# Changing a minibinder against a Mor domain protein

The target is a Mor transcription activator domain-containing protein from Bacillota.

Target sequence: MSYRSATDILPAELVGEIQKYIDGAYLYIPSRKRRTWGSKNGTREMLKQRDQKIYRDYQNGAGIEALSERYHLSGKGIQKVLTAQRKRER

Starting binder: QEFDIIPENDPEEAERTAKWLIEEDPDSIVVSVFPKKNGEKEVKLMSSMSEEEIIRALEEVLERLRQ

In silico complex, binder last:
């Protein structure tokens, strides 16, 4: 699945309005079931848990390329995650 | 209603993160906005939901943002 141009899907007025609030960023809207499940598990928490799993997989022997494929991040993205997780350890 | 706006300075990495998010939560929506070289903004969308459902969800979020 890939990004599509919003103008192919959405009314132009809606696209224009989105641009007023978002720039250099992405908006994530979880599913209705995840929203009712609890706001405590927002996107930042999902990404934090992803990063913790990446680090655990790395510690268990996964290589950078395997992690990149599994988690859809670039090799640089994986290395950034590993560096940040290493700093959180003492 | 819960939603998040997450800064990202690399549009390609935003797309990769969106793909992971949609795999973890298939009925979710990601919309990215990044500047283009010509000064215009590029708005892109990833979701498996119907156009009607996507529009309704975005209208609810925008109503919250206008507050």
């Amino acid at each position: 699945m890939s990004y599509r141009s919003a103008t192919d899907i959405l009314p132009a007025e809606l696209v224009g309005e989105i641009q007023k609030y978002i720039d250099g960023a992405y908006l994530y809207i979880p599913s209705r079931k995840r929203r009712t499940w609890g706001s405590k598990n927002g996107t930042r928490e999902m990404l934090k848990q992803r990063d913790q799993k990446i680090y655990r997989d790395y510690q268990n022997g996964a290589g950078i390329e395997a992690l990149s494929e599994r988690y859809h991040l670039s090799g640089k993205g994986i290395q950034k995650v590993l560096t940040a997780q290493r700093k959180r350890e003492r | 209603q819960e939603f998040d706006i997450i800064p990202e300075n690399d549009p390609e990495e935003a797309e990769r993160t969106a793909k992971w998010l949609i795999e973890e939560d298939p009925d979710s929506i990601v919309v990215s906005v990044f500047p283009k070289k010509n000064g215009e903004k590029e708005v892109k969308l990833m979701s498996s939901m119907s156009e009607e459902e996507i529009i309704r969800a975005l209208e609810e979020v925008l109503e919250r943002l206008r507050q």

All structures and binding outcomes here come from computation, and none from measurement.

## Trial 1: L45V

For binding to the target, is L45V an upgrade or a downgrade? Neither; the prediction is a sideways move. In the binder's third strand, valine keeps leucine's backbone hydrogen bond to target R4 and its contact with I9, and also meets A6. Strand pairing seems to tolerate either side chain. The starting binder remains the template, the best design so far, on which each trial builds.

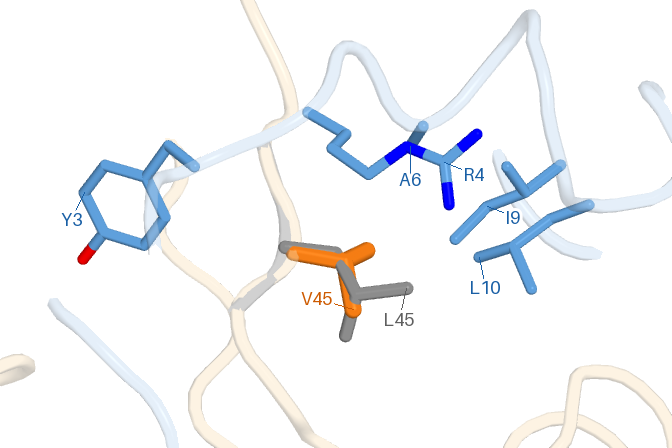
L45V is shown with the old side chain in gray, the new in orange, and target Y3, R4, A6, I9 and L10 in blue. Dashes in these pictures mark polar contacts in a single prediction; only those that persist from model to model count as bonds in the text.

## Trial 2: F34I

Is F34I an improvement over the template? No, predicted binding is on par. The phenylalanine, in the binder's second strand, lies against target G24, whereas isoleucine only grazes A25. The ring appears dispensable when another hydrophobic group replaces it, but the change is not kept.

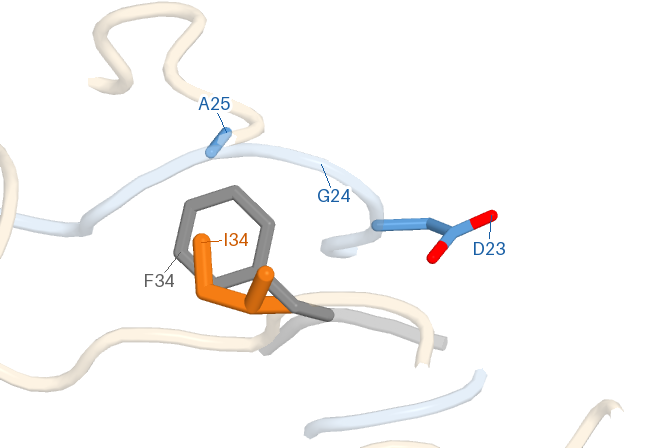
F34I is shown beside target D23, G24 and A25.

## Trial 3: I22M

How would I22M alter the binder's engagement with the target? It leaves modelled engagement about the same. Isoleucine in this first-helix position has no lasting partner, while methionine reaches target M1. Other contacts lapse, including the salt bridge from binder E60 to target R32, and the template keeps I22.

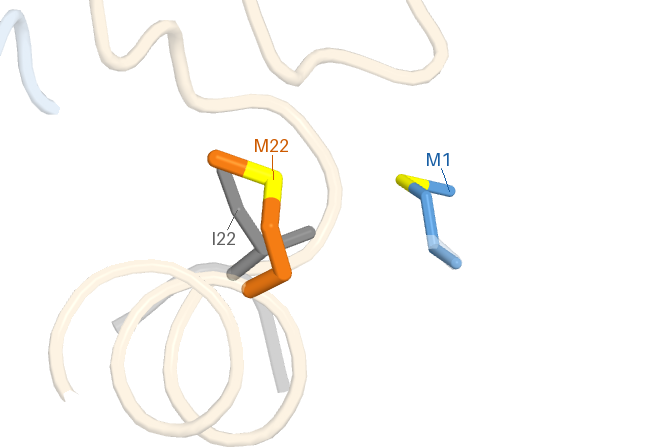
I22M appears with target M1.

## Trial 4: V30F

True or false: V30F would cost the binder some of its binding. False; it is predicted to gain. Valine in the second strand touches target Y26 and Y28, and phenylalanine holds both while extending to Y3. The larger ring plausibly fills the space among these tyrosines better. V30F joins the template.

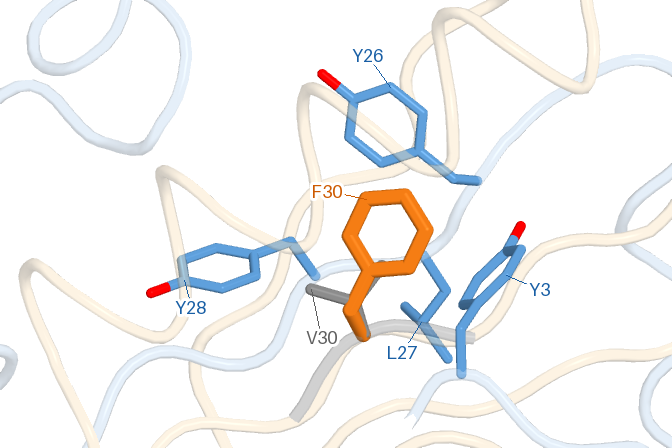
V30F is drawn among target Y3, Y26, L27 and Y28.

## Trial 5: L45V

Is L45V deleterious now that the binder carries F30? No, it is computed to be neutral. The backbone bond to target R4 persists, and the side chain trades target L10 for A6 and I9, apparently an even exchange. The template stands.

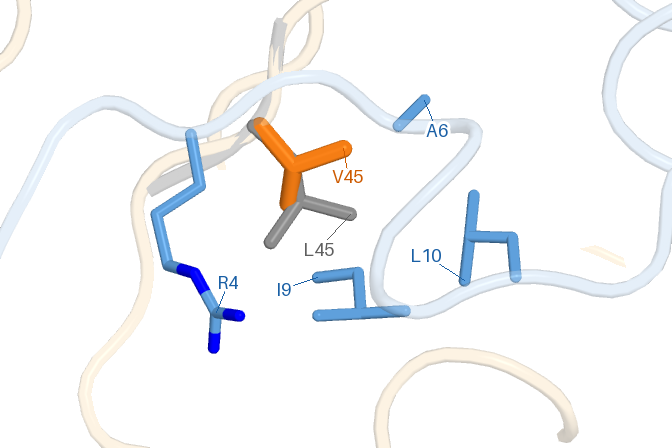
L45V is shown with target R4, A6, I9 and L10.

## Trial 6: D4Q/E15I/F34N

Does D4Q/E15I/F34N favour binding or disfavour it? It disfavours predicted binding. Aspartate in the binder's first strand hydrogen-bonds to target T43 and forms a salt bridge with R44; uncharged glutamine loses these bonds, though it still pairs with Y28. Binder I15 touches target Y3 as the glutamate does, while binder N34 gives up target G24. Lost charge pairing and lost hydrophobic packing could both contribute, and the set is dropped.

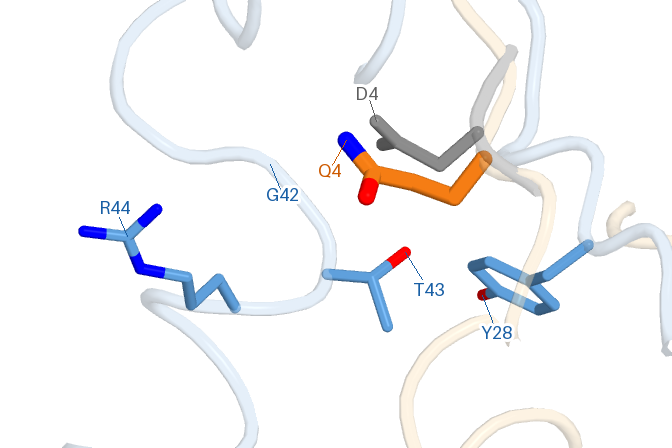
D4Q appears beside target Y28, G42, T43 and R44.

## Trial 7: L21D

Is L21D an upgrade or a downgrade? A downgrade in predicted binding. From the binder's first helix, leucine nestles among target Y28, T43, M46 and L47. Aspartate retains only Y28, and binder D4 also loses its hold on target T43. A short, charged side chain probably pays to shed water in this largely hydrophobic patch without filling it. Leucine stays.

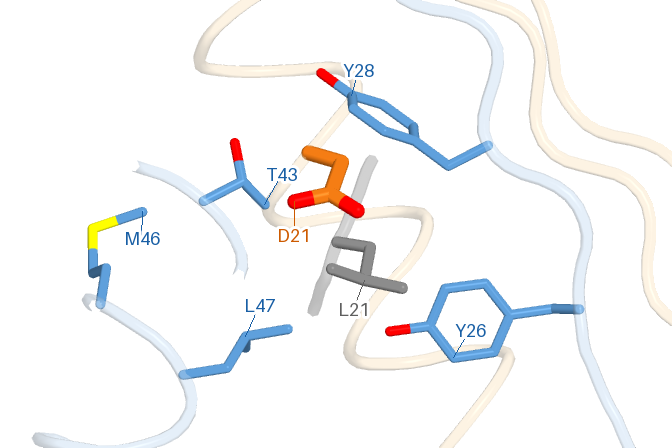
L21D is drawn with target Y26, Y28, T43, M46 and L47.

## Trial 8: K19E/F30V/P35G

Does K19E/F30V/P35G improve on the template? No, the prediction is a step backward. Binder E19 adds a hydrogen bond to target H72, and glycine, like proline, only brushes target D23. Returning to valine removes position 30's contact with target Y3. That reversal of trial 4 is a likely cause, though glycine may also loosen the second strand. None of the changes is kept.

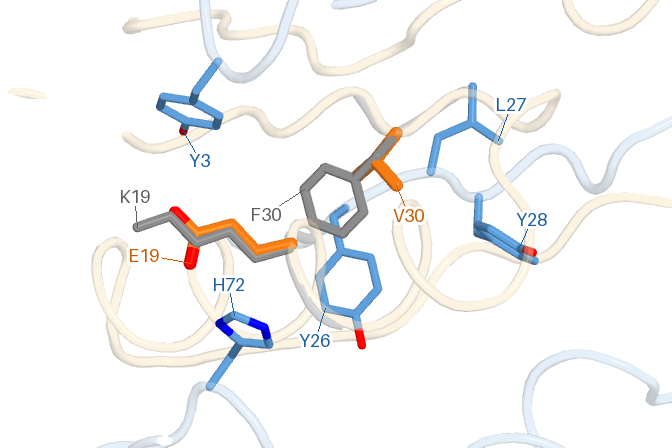
F30V and K19E are shown with target Y3, Y26, L27, Y28 and H72.

## Trial 9: E15D/E51G/L65V

What would E15D/E51G/L65V do to engagement with the target? It weakens modelled engagement. Binder D15 gains a hydrogen bond to target Y3. In the second helix, binder V65 still meets target Y21, but glycine all but loses the glutamate's contact with target I9. Glycine also tends to destabilise helices, which makes it a suspect, although no trial tests it alone. The template is unchanged.

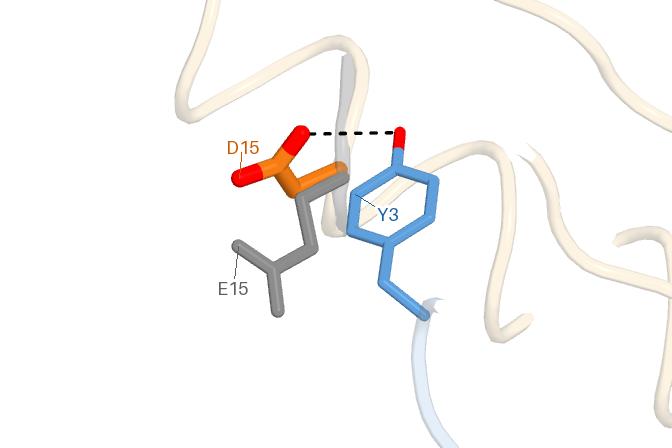
E15D appears next to target Y3.

## Trial 10: I29V

True or false: I29V would sacrifice some binding. False; binding is expected to be retained. In the binder's second strand, both residues pair their backbone with the target's own I29 and rest against it. Isoleucine's extra methyl group seems to add little, and the template stays as it is.

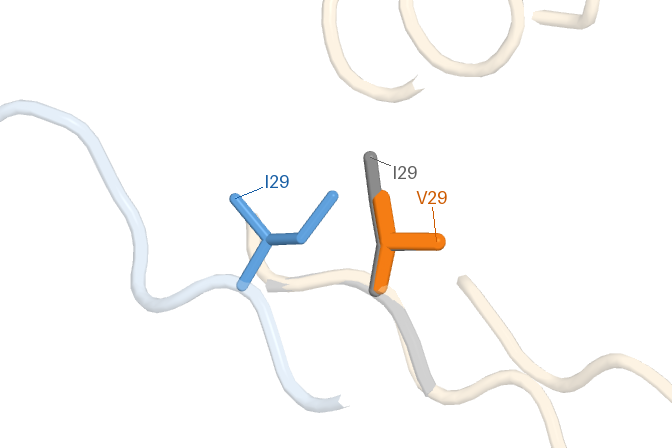
The binder's I29V is shown with target I29.

## Trial 11: E2N/M49L/L62I

Is E2N/M49L/L62I deleterious to binding? No, it is neutral in the prediction. In the binder's loops, N2 preserves the contact with target R35, and position 49 has no stable partner either way. Binder I62 lets go of target L14, which binder E59 picks up, perhaps in compensation. The set is not carried forward.

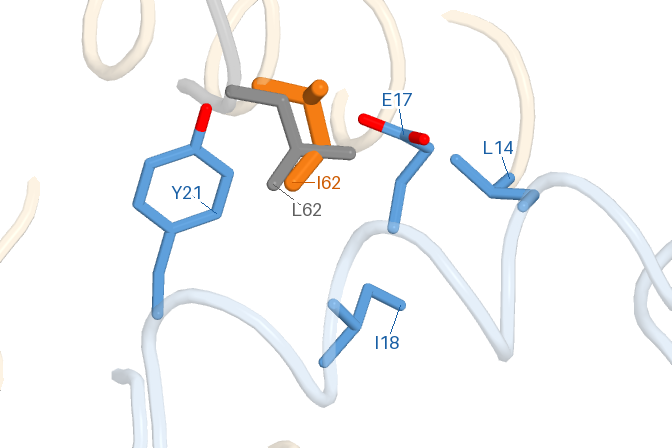
L62I is drawn beside target L14, E17, I18 and Y21.

## Trial 12: L62I

Does L62I alone favour binding or disfavour it? Neither, the prediction suggests. From the second helix, isoleucine keeps target E17, I18 and Y21, and target L14 again passes to binder E59. A differently branched hydrophobic residue apparently serves as well, and the template retains leucine.

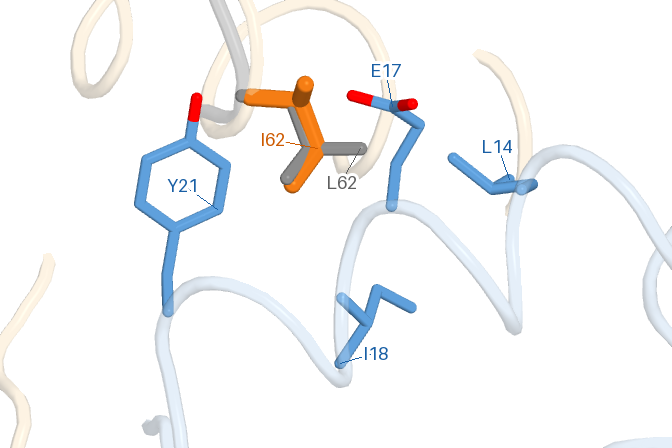
L62I appears with target L14, E17, I18 and Y21.

## Trial 13: K44M/S48K/L58V

Is K44M/S48K/L58V an upgrade or a downgrade? An upgrade in computed binding. In the third strand, methionine keeps lysine's contacts with target Y3 and R4 and adds S5. In the following loop, binder K48 settles against target M1, which serine hardly reaches. Binder V58 holds target L10 and I18 but releases L14, now met by binder E59.

Fuller coverage of the target's N-terminal stretch may explain the gain, as may repacking along the second helix. No single change can take the credit, and all three enter the template.

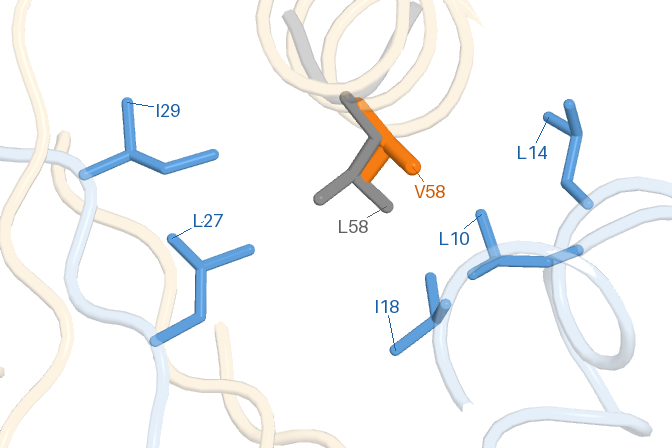
L58V is shown among target L10, L14, I18, L27 and I29.

## Trial 14: L45V

Is L45V an improvement on this new template? No, predicted binding is again on par. Valine keeps the backbone bond to target R4 and the contact with A6, while exchanging L10 for I9. The position seems to accept either aliphatic residue in every background tried, and leucine remains.

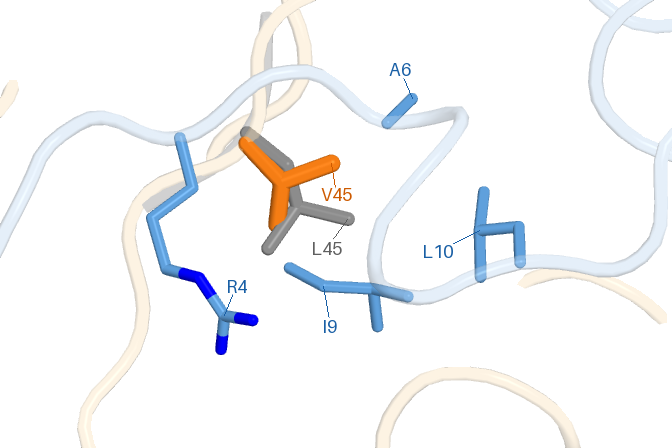
L45V is drawn with target R4, A6, I9 and L10.

## Trial 15: I6H/F30Y/M46L

How would I6H/F30Y/M46L affect engagement? It greatly weakens predicted engagement. In the first strand, histidine keeps isoleucine's contacts with target Y26 and T43 but loses R44, and nearby binder E8 loses its backbone bond to target G24. Binder Y30 and L46 keep the partners of the residues they replace.

These modest shifts do not explain so large a drop. Burying the polar groups of histidine or tyrosine may be costly, but the changes are not tested separately. All are discarded.

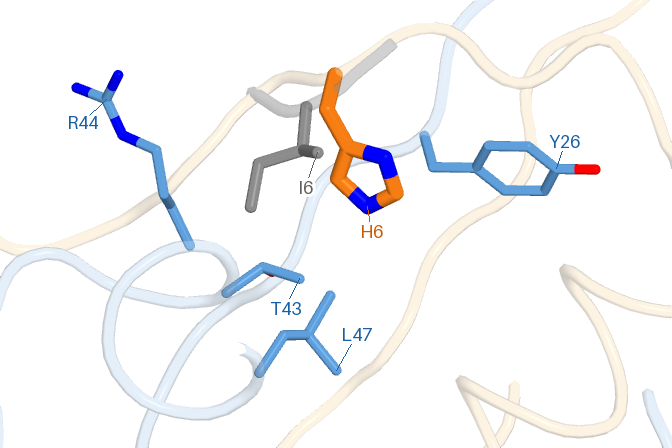
I6H appears beside target Y26, T43, R44 and L47.

## Trial 16: D25N

True or false: D25N would cost some binding. True, a loss is predicted. The aspartate, in the loop after the binder's first helix, hydrogen-bonds to both backbone and side chain of target S31 and lies against R34. Asparagine exchanges all this for a hydrogen bond to target Y28. The two residues are nearly the same size, so the carboxylate probably matters, as a good acceptor beside a positive arginine. Aspartate stays.

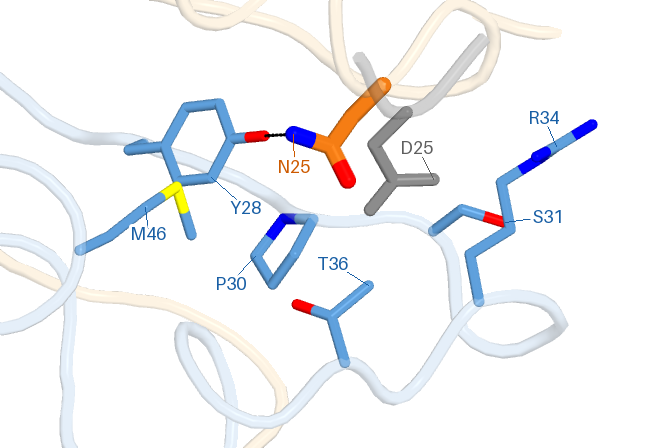
D25N is shown with target Y28, P30, S31 and R34.

## Trial 17: F3R/S28T/F34S

Is F3R/S28T/F34S deleterious? Yes, it is deleterious to modelled binding. Binder F3 covers the hydrophobic target residues L27 and I29, whereas arginine goes instead to target S39 and R44. Threonine loses serine's hydrogen bond to target Y28, and binder S34 leaves target G24 without finding another partner. The new polar bonds presumably fail to repay these combined losses, and the template stands.

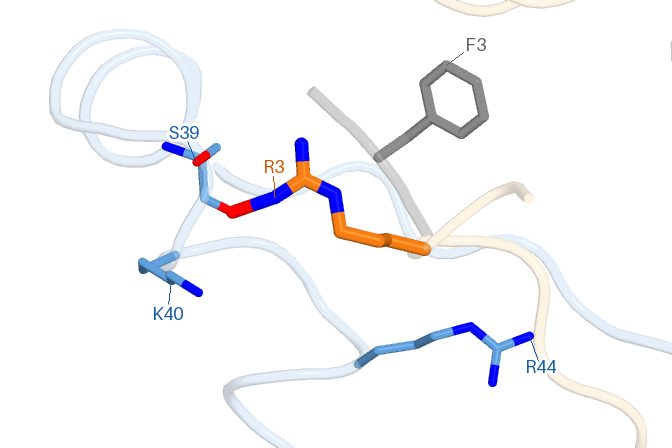
F3R is drawn with target S39, K40 and R44, with the old binder laid onto the new pose.

## Trial 18: F34H

Does F34H favour binding or disfavour it? It is predicted to disfavour it. Both rings rest on target G24, so the contacts offer no explanation. Since isoleucine is tolerated here, and asparagine and serine appear only in losing combinations, hydrophobic character may matter more than ring shape. The template keeps phenylalanine.

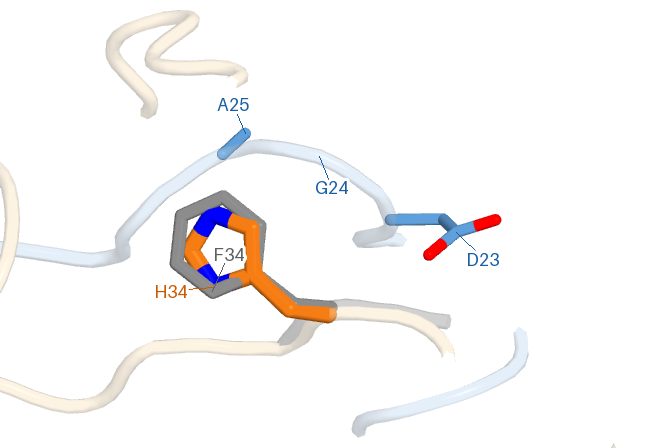
F34H appears with target D23, G24 and A25.

## Trial 19: L62I

With V58 in the binder, is L62I an upgrade or a downgrade? Neither; computed binding moves sideways. Isoleucine again keeps target E17, I18 and Y21 and loses L14. This time binder V58 shifts from target L10 to L14, possibly covering the gap. The change is not adopted.

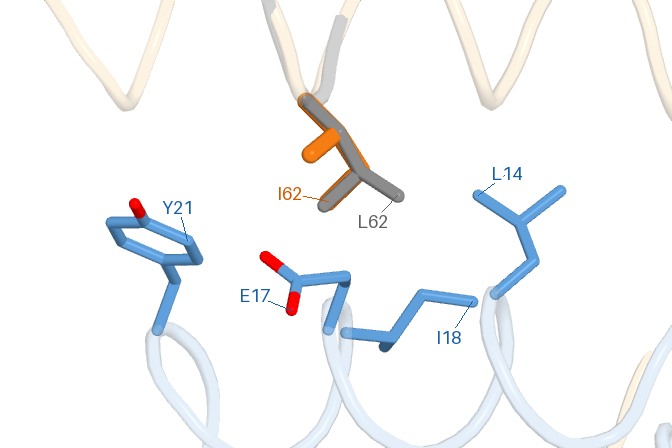
L62I is shown beside target L14, E17, I18 and Y21.

## V30F/K44M/S48K/L58V and what the target wants

The best design overall is the template from trial 13, which carries V30F/K44M/S48K/L58V. It is predicted to bind better than the starting binder, and its interface is modelled with confidence.

Final binder: QEFDIIPENDPEEAERTAKWLIEEDPDSIFVSVFPKKNGEKEVMLMSKMSEEEIIRAVEEVLERLRQ

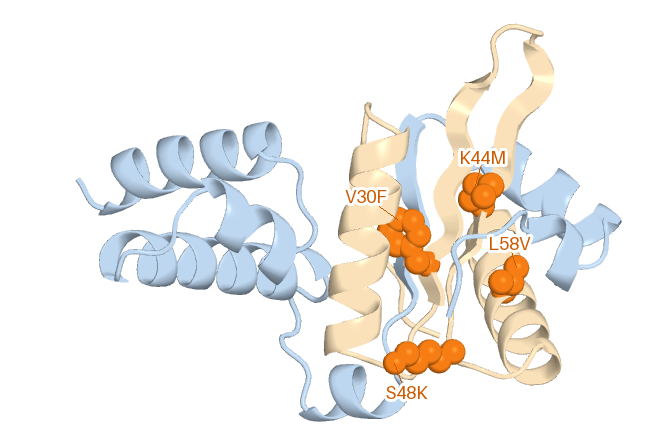
The whole final complex shows the target in pale blue and the binder in pale orange, with V30F, K44M, S48K and L58V as orange spheres.

What, then, does this target want? The predictions favour a binder that pairs backbones with it: binder D4, I6, I29, V31 and V33 along target G24 to I29, and binder V43 and L45 along target R4 to A6. On that framework, the clearest gain comes from phenylalanine at binder position 30, among target Y3, Y26 and Y28. Binder M44, K48 and V58 are favoured as a group. Binder W20 also sits among many target residues, though no trial tests it.

Elsewhere on the binder, the predictions favour hydrophobic side chains at 21 and 34 and aspartate at 25. With less certainty, since these change only in combinations, they favour keeping F3, D4 and I6. Conservative aliphatic swaps at 29, 45 and 62 make little difference. The changes to avoid are those that put polar or charged groups on hydrophobic contacts, or remove a carboxylate from its polar partners.